Engineer: The target is immunity protein Imm1 from Streptomyces, or possibly one domain of it: MFEIRVICDPADADRVTAALTTAFAIGDARRYPTRDGKRTRLYLAADHHPAPKDWPTPEQAYASAPSINSEIGWTACTLATAECFTELDREFYLRKAALLDRIALLDEPAGTDGDATDTAFAAAVYLLDIDQPGVICDPRAYVRQQYARLHDQ

The starting design is a 66-residue minibinder: GEDFEEELRKIFYYILAILDDPEAKEEFKERVLKEIIEILRKLQEDDDEESIRKLAKLLDSFEESQ

Folding the sequences together gives this model.
């Protein structure tokens, strides 16, 4: 595990991040302006890519998933009936994160909703915080792996 | 089909925001719980455009009283 630090033009930040994500597994990523405001600092938590066979594609992970509408119903109903300040189980958070990932995947190609991407990422990070797996990985890829394992049981 | 599915996703994010606030969650449960839960259970079984319209109407009423 290692940290990547980059100083670059703000216009290059996305392209640099994309290139690094191809070469490495990137977990937490933070951006800050430099003191003069002319450039961007990137701080990227990184590791080598895990073996490719261990990380399913979205199509593989969700092949047997119930419809998005059905999972919306289940997720919202479960939250609405839960007592305030009651912890829900890990399966709930995994299914919620998977649902939000699926919704984000629908919207990202069209570029229509950045909030969907942020919401999916936050739910995925929350599952990582529950599980504490000790690896650096894309949080949403982790959700796909865990969801696939849930359906393999 | 896609307009109605997009509307449901927007409704879902609104519900998540309400349920993330304990005080709003208790008011939401008190005012709309039985009707919303029955609609949400129907959505678990079937895609139903009428159920989504009912859900939207209930949430609009709840929102106007906030």
């Amino acid at each position: 595990m290692f940290e990547i630090r980059v100083i670059c033009d703000p216009a290059d930040a996305d392209r640099v991040t994309a290139a690094l994500t191809t070469a490495f597994a990137i977990g937490d990523a933070r951006r800050y302006p430099t003191r003069d405001g002319k450039r961007t600092r990137l701080y990227l938590a990184a590791d080598h890519h895990p073996a490719p066979k261990d990380w399913p594609t979205p199509e593989q992970a969700y092949a047997s998933a119930p419809s998005i509408n059905s999972e919306i119903g289940w997720t919202a109903c479960t939250l609405a009936t839960a007592e305030c300040f009651t912890e829900l189980d890990r399966e709930f958070y995994l299914r919620k994160a998977a649902l939000l990932d699926r919704i984000a995947l629908l919207d990202e190609p069209a570029g229509t909703d950045g909030d969907a991407t942020d919401t999916a990422f936050a739910a995925a990070v929350y599952l990582l915080d529950i599980d504490q797996p000790g690896v650096i990985c894309d949080p949403r890829a982790y959700v796909r792996q865990q969801y696939a394992r849930l359906h393999d049981q | 089909g896609e307009d109605f599915e997009e509307e449901l996703r927007k409704i879902f994010y609104y519900i998540l925001a309400i349920l993330d606030d304990p005080e709003a969650k208790e008011e939401f449960k008190e005012r709309v719980l039985k009707e919303i839960i029955e609609i949400l259970r129907k959505l678990q079984e079937d895609d139903d455009e009428e159920s989504i319209r009912k859900l939207a109407k209930l949430l609009d009423s709840f929102e106007e009283s906030q």

Where does it sit?

Analyst: On a mostly helical surface. Binder helix 1 lays Phe12 against the target's Ile72, Thr75, Ala76, Leu99 and Ile103. Helix 2 reaches the target loop around Ala82 to Phe85, and helix 3 runs along the target from Ser70 to Thr81. Structures and binding changes alike come from a model's predictions for each mutant, not from measurement.

Engineer: What does aspartate 20 to glutamate do?

Analyst: It is predicted to be advantageous. Asp20, in binder helix 1, has no lasting contact, whereas Glu20 rests against the target's Leu79 and forms a salt bridge with its Lys96. The extra methylene probably brings the charge within reach. This mutant becomes the running best.

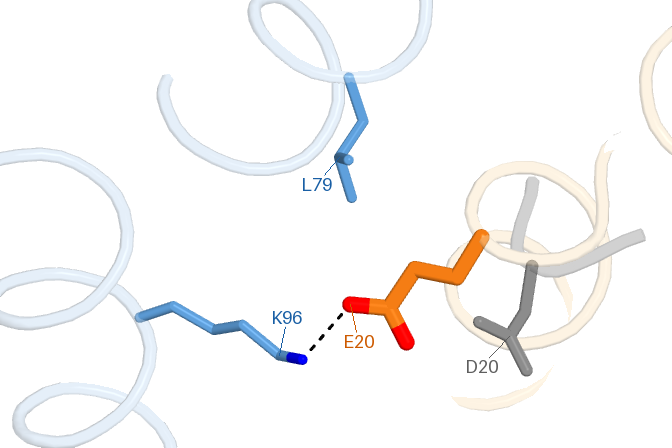
Aspartate 20 to glutamate near target Leu79 and Lys96, with the old side chain gray, the new one orange and target residues blue. These views use one predicted model apiece and draw its polar contacts as dashes; the description keeps to bonds found in a majority of the models.

Engineer: And serine 61 to glycine?

Analyst: That scores below the running best and is dropped. Neither residue at this helix 4 position touches the target steadily, so the contacts don't explain it. Glycine's flexibility may destabilize the helix.

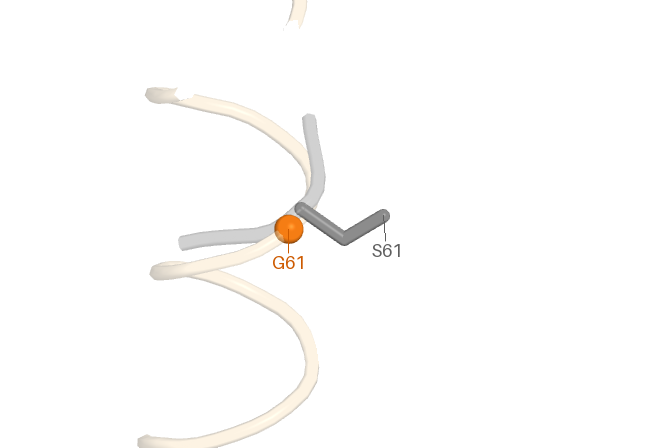
Serine 61 to glycine, with no target residue close enough to draw.

Engineer: How about leucine 33 to proline with leucine 43 to proline?

Analyst: The pair is predicted to bind worse and is not kept. In binder helix 3, Leu33 grazes the target's Ala80 and Leu43 lies against its Gly73. Pro33 has no steady contact, and Pro43 only brushes target Ser70. Proline lacks the backbone hydrogen bond donor a helix needs, so either mutation could distort helix 3.

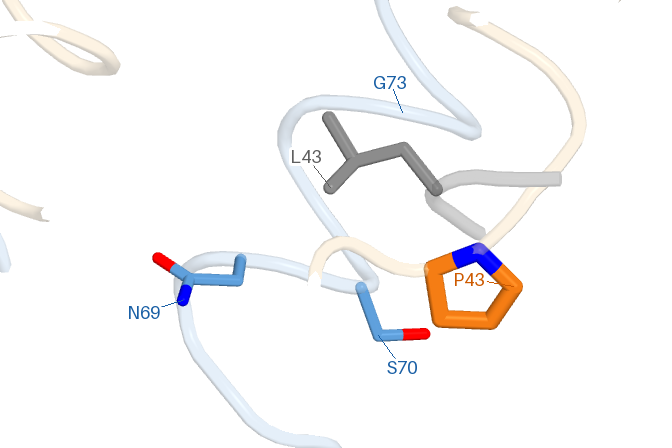
Leucine 43 to proline, with target Asn69, Ser70 and Gly73.

Engineer: What about leucine 16 to glutamine?

Analyst: It is expected to reduce affinity sharply, so leucine stays. Leu16, in binder helix 1, leans on the target's Lys96, while the mutant has no reliable predicted placement. That contact hardly explains so large a loss, but a polar amide may be poorly suited to a sheltered, nonpolar spot.

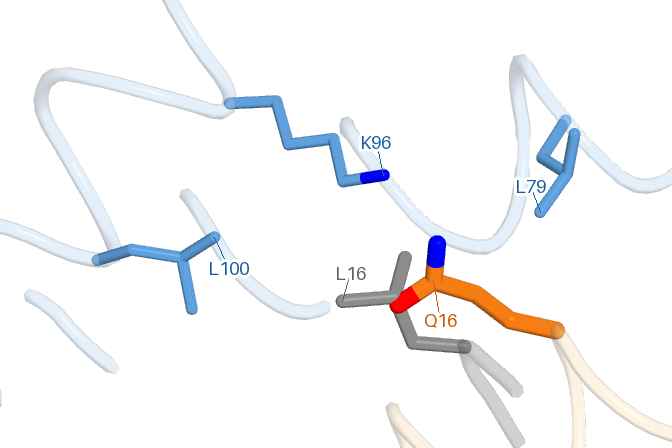
Leucine 16 to glutamine, with target Leu79, Lys96 and Leu100.

Engineer: Suppose we take leucine 16 to tyrosine and aspartate 47 to asparagine.

Analyst: That scores far below the running best and is discarded. Besides Leu16's contact with target Lys96, the running best has the binder's loop residue Asp47 hydrogen-bonding to target Ser67 and touching Asn69. The mutant cannot be positioned with confidence. Tyrosine's bulk or the lost charge could be responsible.

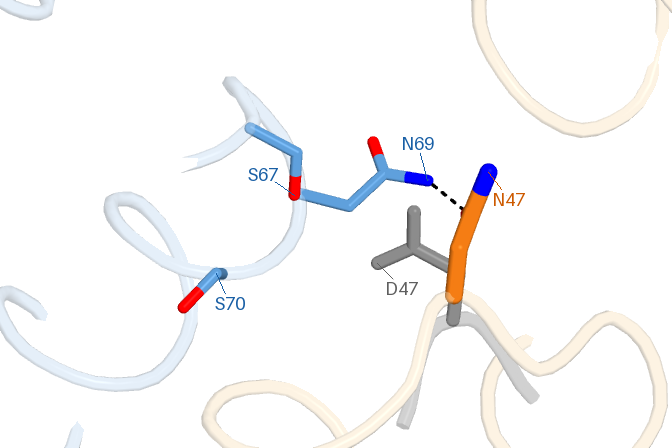
Aspartate 47 to asparagine, with target Ser67, Asn69 and Ser70.

Engineer: Phenylalanine 12 to leucine, together with proline 22 to lysine?

Analyst: The prediction is severely damaging, and neither is kept. The binder's Phe12 fills the largely nonpolar patch between target Ile72 and Ile103, and Pro22, in helix 2, meets target Phe85. No trustworthy arrangement emerges for the mutant. Leucine may underfill the patch, or lysine may suit the target's ring less well than proline.

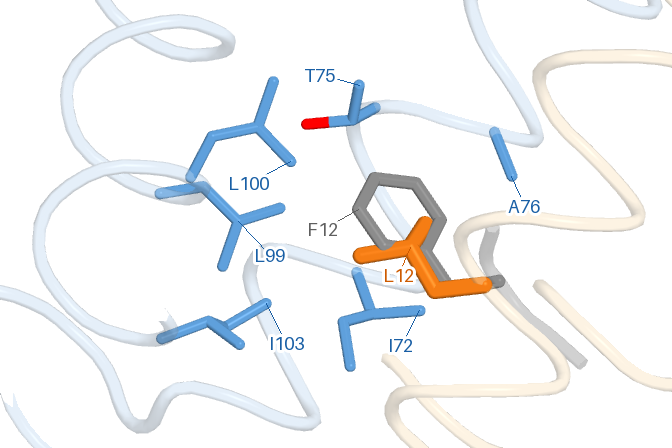
Phenylalanine 12 to leucine, with target Ile72, Thr75, Ala76, Leu99, Leu100 and Ile103.

Engineer: How does leucine 8 to histidine fare with leucine 43 to tryptophan?

Analyst: Binding is predicted to be worse, so the running best stands. Leu8, in binder helix 1, covers the target's Asn69 and Ile72, but His8 only skims Asn69. Trp43 keeps target Gly73, adds Ile72 and Asn69, and hydrogen-bonds to the Asn69 backbone. Meanwhile the binder's Phe12 loses target Ala76, and its Tyr13 loses Ile103. The new contacts may come at the expense of helix 1's fit.

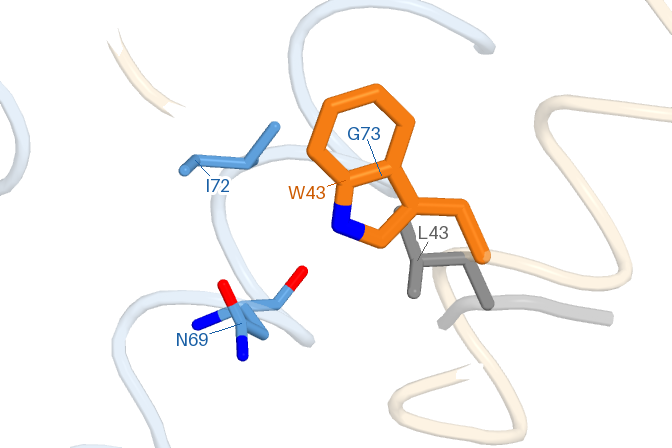
Leucine 43 to tryptophan, with target Asn69, Ile72 and Gly73.

Engineer: What happens with lysine 25 to isoleucine?

Analyst: It is predicted to bind much worse, so lysine remains. Lys25, in binder helix 2, hydrogen-bonds to the backbone of target Leu79 and Ala82 and touches Ala80. Ile25 makes no lasting contact. Lysine's amine probably caps carbonyls exposed where the target helix ends, which a short hydrocarbon side chain cannot do.

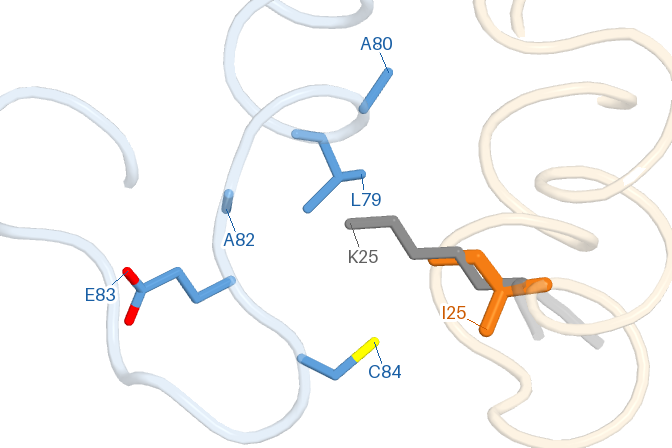
Lysine 25 to isoleucine, with target Leu79, Ala80, Ala82, Glu83 and Cys84.

Engineer: And phenylalanine 12 to tryptophan?

Analyst: A large drop in affinity is expected, and it is set aside. The binder's Phe12 contacts target Ile72, Thr75, Ala76, Leu99 and Ile103, yet with tryptophan the model finds no convincing complex. Being aromatic seems insufficient here, and the larger ring probably does not fit.

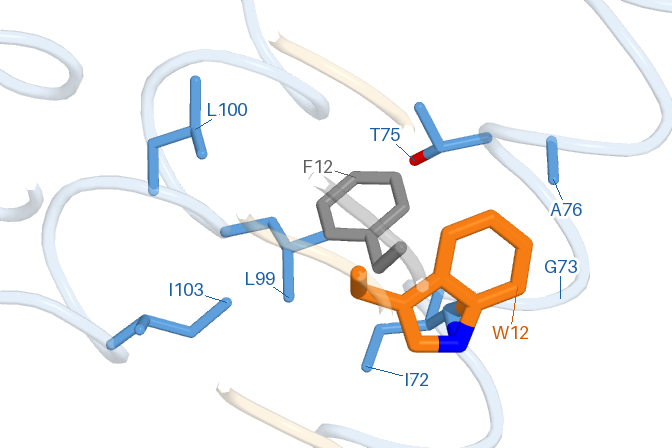
Phenylalanine 12 to tryptophan, with target Ile72, Thr75, Ala76, Leu99 and Ile103 among the residues drawn.

Engineer: What about leucine 16 to methionine plus leucine 19 to aspartate?

Analyst: Together they are predicted to be highly damaging, and both leucines stay. In binder helix 1, Leu16 meets target Lys96, and Leu19 covers target Ala76, Leu79 and Ala80. The mutant's placement is uncertain. A charge against that nonpolar surface is a plausible cause, but methionine may contribute, since every mutant altering Leu16 so far scores far lower.

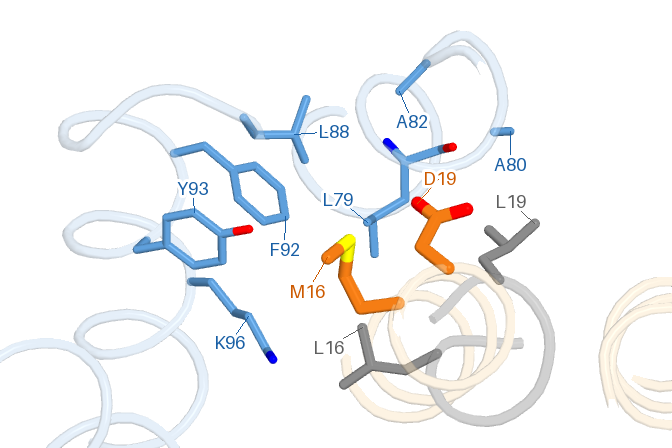
Leucine 16 to methionine and leucine 19 to aspartate, laid onto the earlier design's pose near target Leu79, Ala80 and Lys96.

Engineer: Leucine 8 to lysine, with leucine 40 to phenylalanine?

Analyst: This mutant scores below the running best and goes no further. The binder's Lys8 hydrogen-bonds to target Asn69 but gives up Leu8's contact with Ile72. In binder helix 3, Leu40 sits on target Ala76 and Cys77, whereas Phe40 shifts to Ile72, Gly73 and Ala76. The binder's Phe12 again loses target Ala76, so crowding by the new ring or the loss of Leu8 could be the cause.

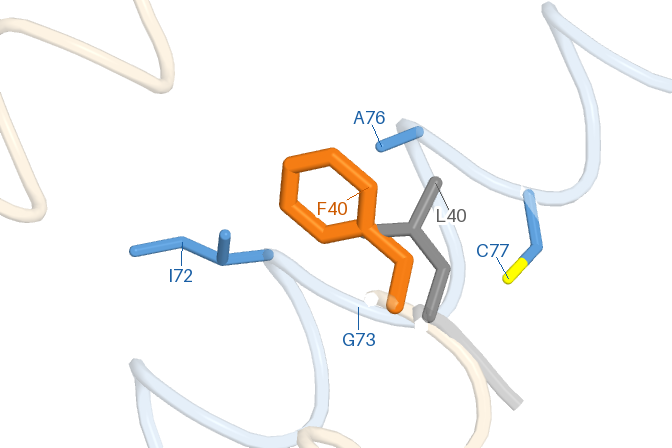
Leucine 40 to phenylalanine, with target Ile72, Gly73, Ala76 and Cys77.

Engineer: How do lysine 29 to glutamine and glutamine 44 to histidine do?

Analyst: They are expected to enhance affinity, and both enter the running best. Binder loop position 29 has no steady contact either way. In helix 3, His44 keeps Gln44's backbone hydrogen bond to target Ser70 and its contacts with Gly73 and Trp74, and adds hydrogen bonding to Ser70's backbone and side chain. That suggests histidine matters, though this pair alone cannot show it.

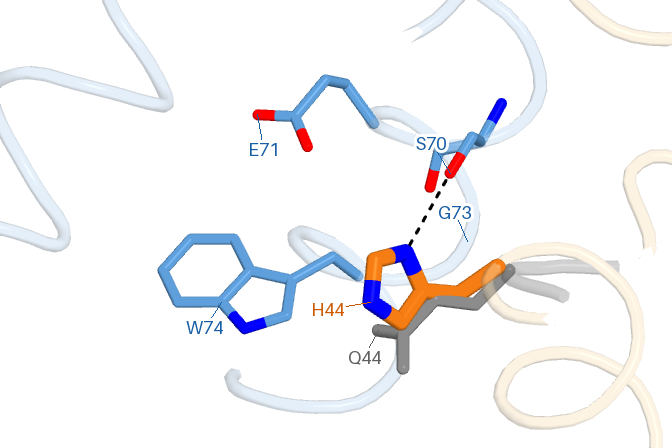
Glutamine 44 to histidine, with target Ser70, Glu71, Gly73 and Trp74.

Engineer: And tyrosine 13 to phenylalanine alongside isoleucine 15 to leucine?

Analyst: This mutant is predicted to bind better and takes over as the running best. Both positions are in binder helix 1. Phe13 meets target Leu100, Ile103, Ala116 and Thr119 just as Tyr13 does, and Leu15, like Ile15, only grazes target Ala76. The contacts don't explain the gain. Removing a hydroxyl from a nonpolar patch could help, as could leucine's stronger preference for helices.

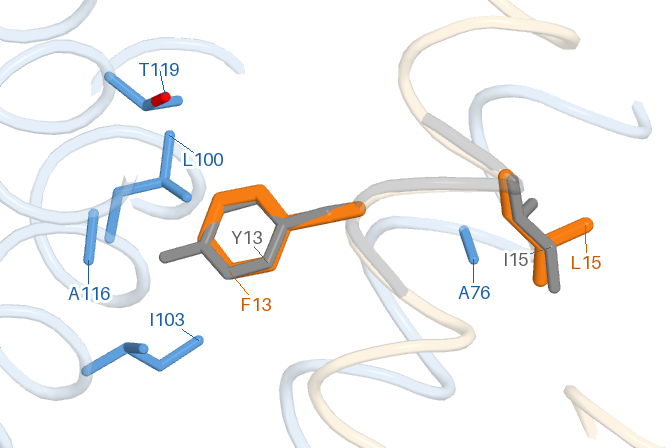
Tyrosine 13 to phenylalanine and isoleucine 15 to leucine, with target Ala76, Leu100, Ile103, Ala116 and Thr119.

Engineer: What of leucine 8 to asparagine combined with lysine 25 to isoleucine?

Analyst: It scores far below the running best and is rejected. The binder's Asn8 loses target Ile72 and scarcely reaches Asn69. Ile25 forfeits lysine's hydrogen bonds to the backbone of target Leu79, Ala80 and Ala82. That mutation alone is already predicted to be very damaging, so asparagine's share is unclear.

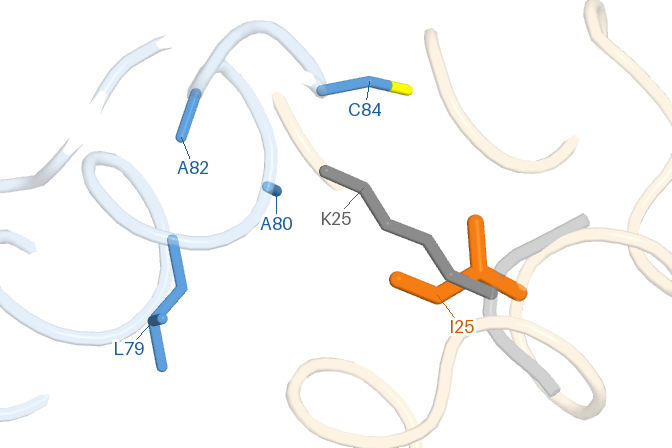
Lysine 25 to isoleucine, with target Leu79, Ala80, Ala82 and Cys84.

Engineer: Glutamate 5 to tyrosine?

Analyst: It is predicted to be tolerated, scoring about the same, and is not carried forward. Glu5, early in binder helix 1, only brushes target Asn69. Tyr5 lies against target Leu106 and hydrogen-bonds to Asp107, while the binder's Arg9 trades Leu106 for a salt bridge with Asp107. These exchanges at the interface's edge may roughly cancel.

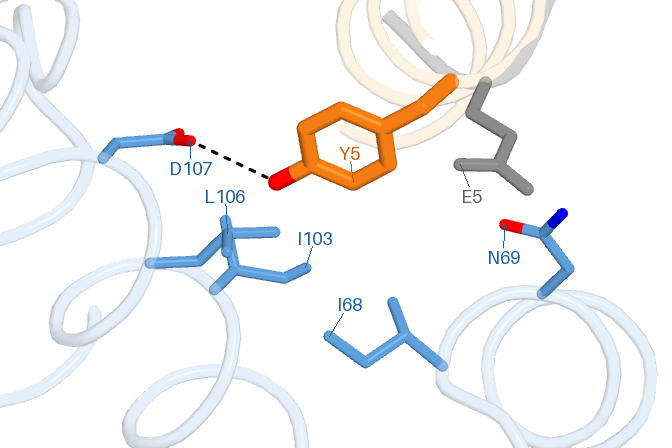
Glutamate 5 to tyrosine, with target Ile68, Asn69, Ile103, Leu106 and Asp107.

Engineer: How about phenylalanine 12 to methionine with leucine 43 to asparagine?

Analyst: The pair is expected to reduce affinity greatly, and the running best holds. The binder's Phe12 occupies its nonpolar patch and Leu43 rests on target Asn69 and Gly73, but the mutant has no dependable predicted position. Flexible methionine may be a poor substitute for the ring, consistent with the other mutants at position 12, though polar Asn43 could also contribute.

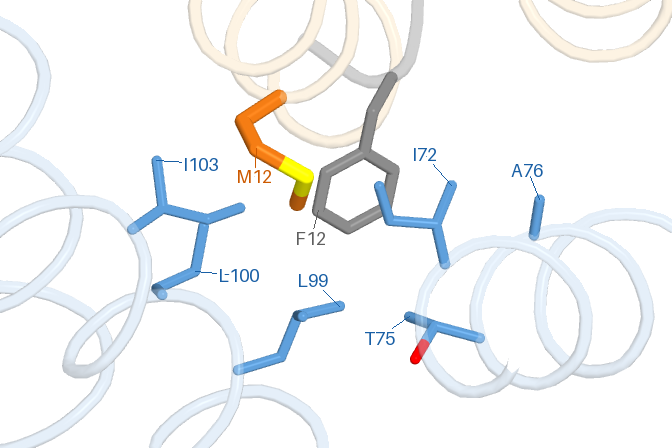
Phenylalanine 12 to methionine, with target Ile72, Thr75, Ala76, Leu99, Leu100 and Ile103.

Engineer: What does histidine 44 to glutamine do?

Analyst: The reversal is predicted to bind worse, so histidine stays. The binder's Gln44 retains the backbone hydrogen bond to target Ser70 and still touches Gly73 and Trp74, but histidine's additional bonds to Ser70 disappear. With Gln29 unchanged, this isolates a benefit from His44, probably through those bonds.

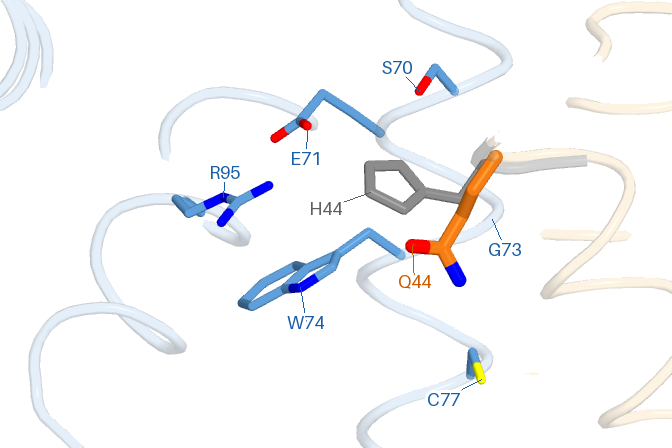
Histidine 44 to glutamine, with target Ser70, Glu71, Gly73, Trp74, Cys77 and Arg95.

Engineer: Which design is best overall?

Analyst: The one carrying Phe13, Leu15, Glu20, Gln29 and His44. It is predicted to bind far better than the start, with a confidently modelled interface: GEDFEEELRKIFFYLLAILEDPEAKEEFQERVLKEIIEILRKLHEDDDEESIRKLAKLLDSFEESQ

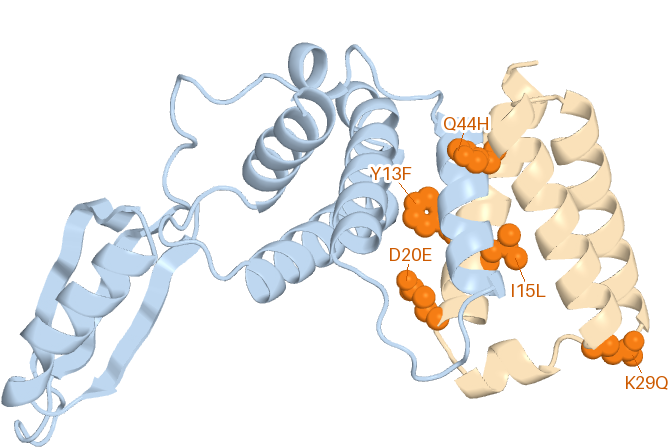
The whole final complex, with the target pale blue, the binder pale orange and side chains that differ from the start as orange spheres.

Engineer: So what does this target want from a binder?

Analyst: The predictions favor a closely fitted nonpolar centre: binder Phe12 between target Ile72 and Ile103, and Leu16 beside target Lys96. They also favor Phe13 with Leu15, and keeping leucines 8, 19, 40 and 43, though that evidence comes from paired mutations.

Around that centre, they favor polar side chains with the right reach: Lys25 to the target backbone from Leu79 to Ala82, Glu20 to target Lys96, and His44 to target Ser70. They argue against enlarging Phe12, making position 16 polar or removing Lys25's amine, and suggest avoiding proline or glycine within the binder's helices.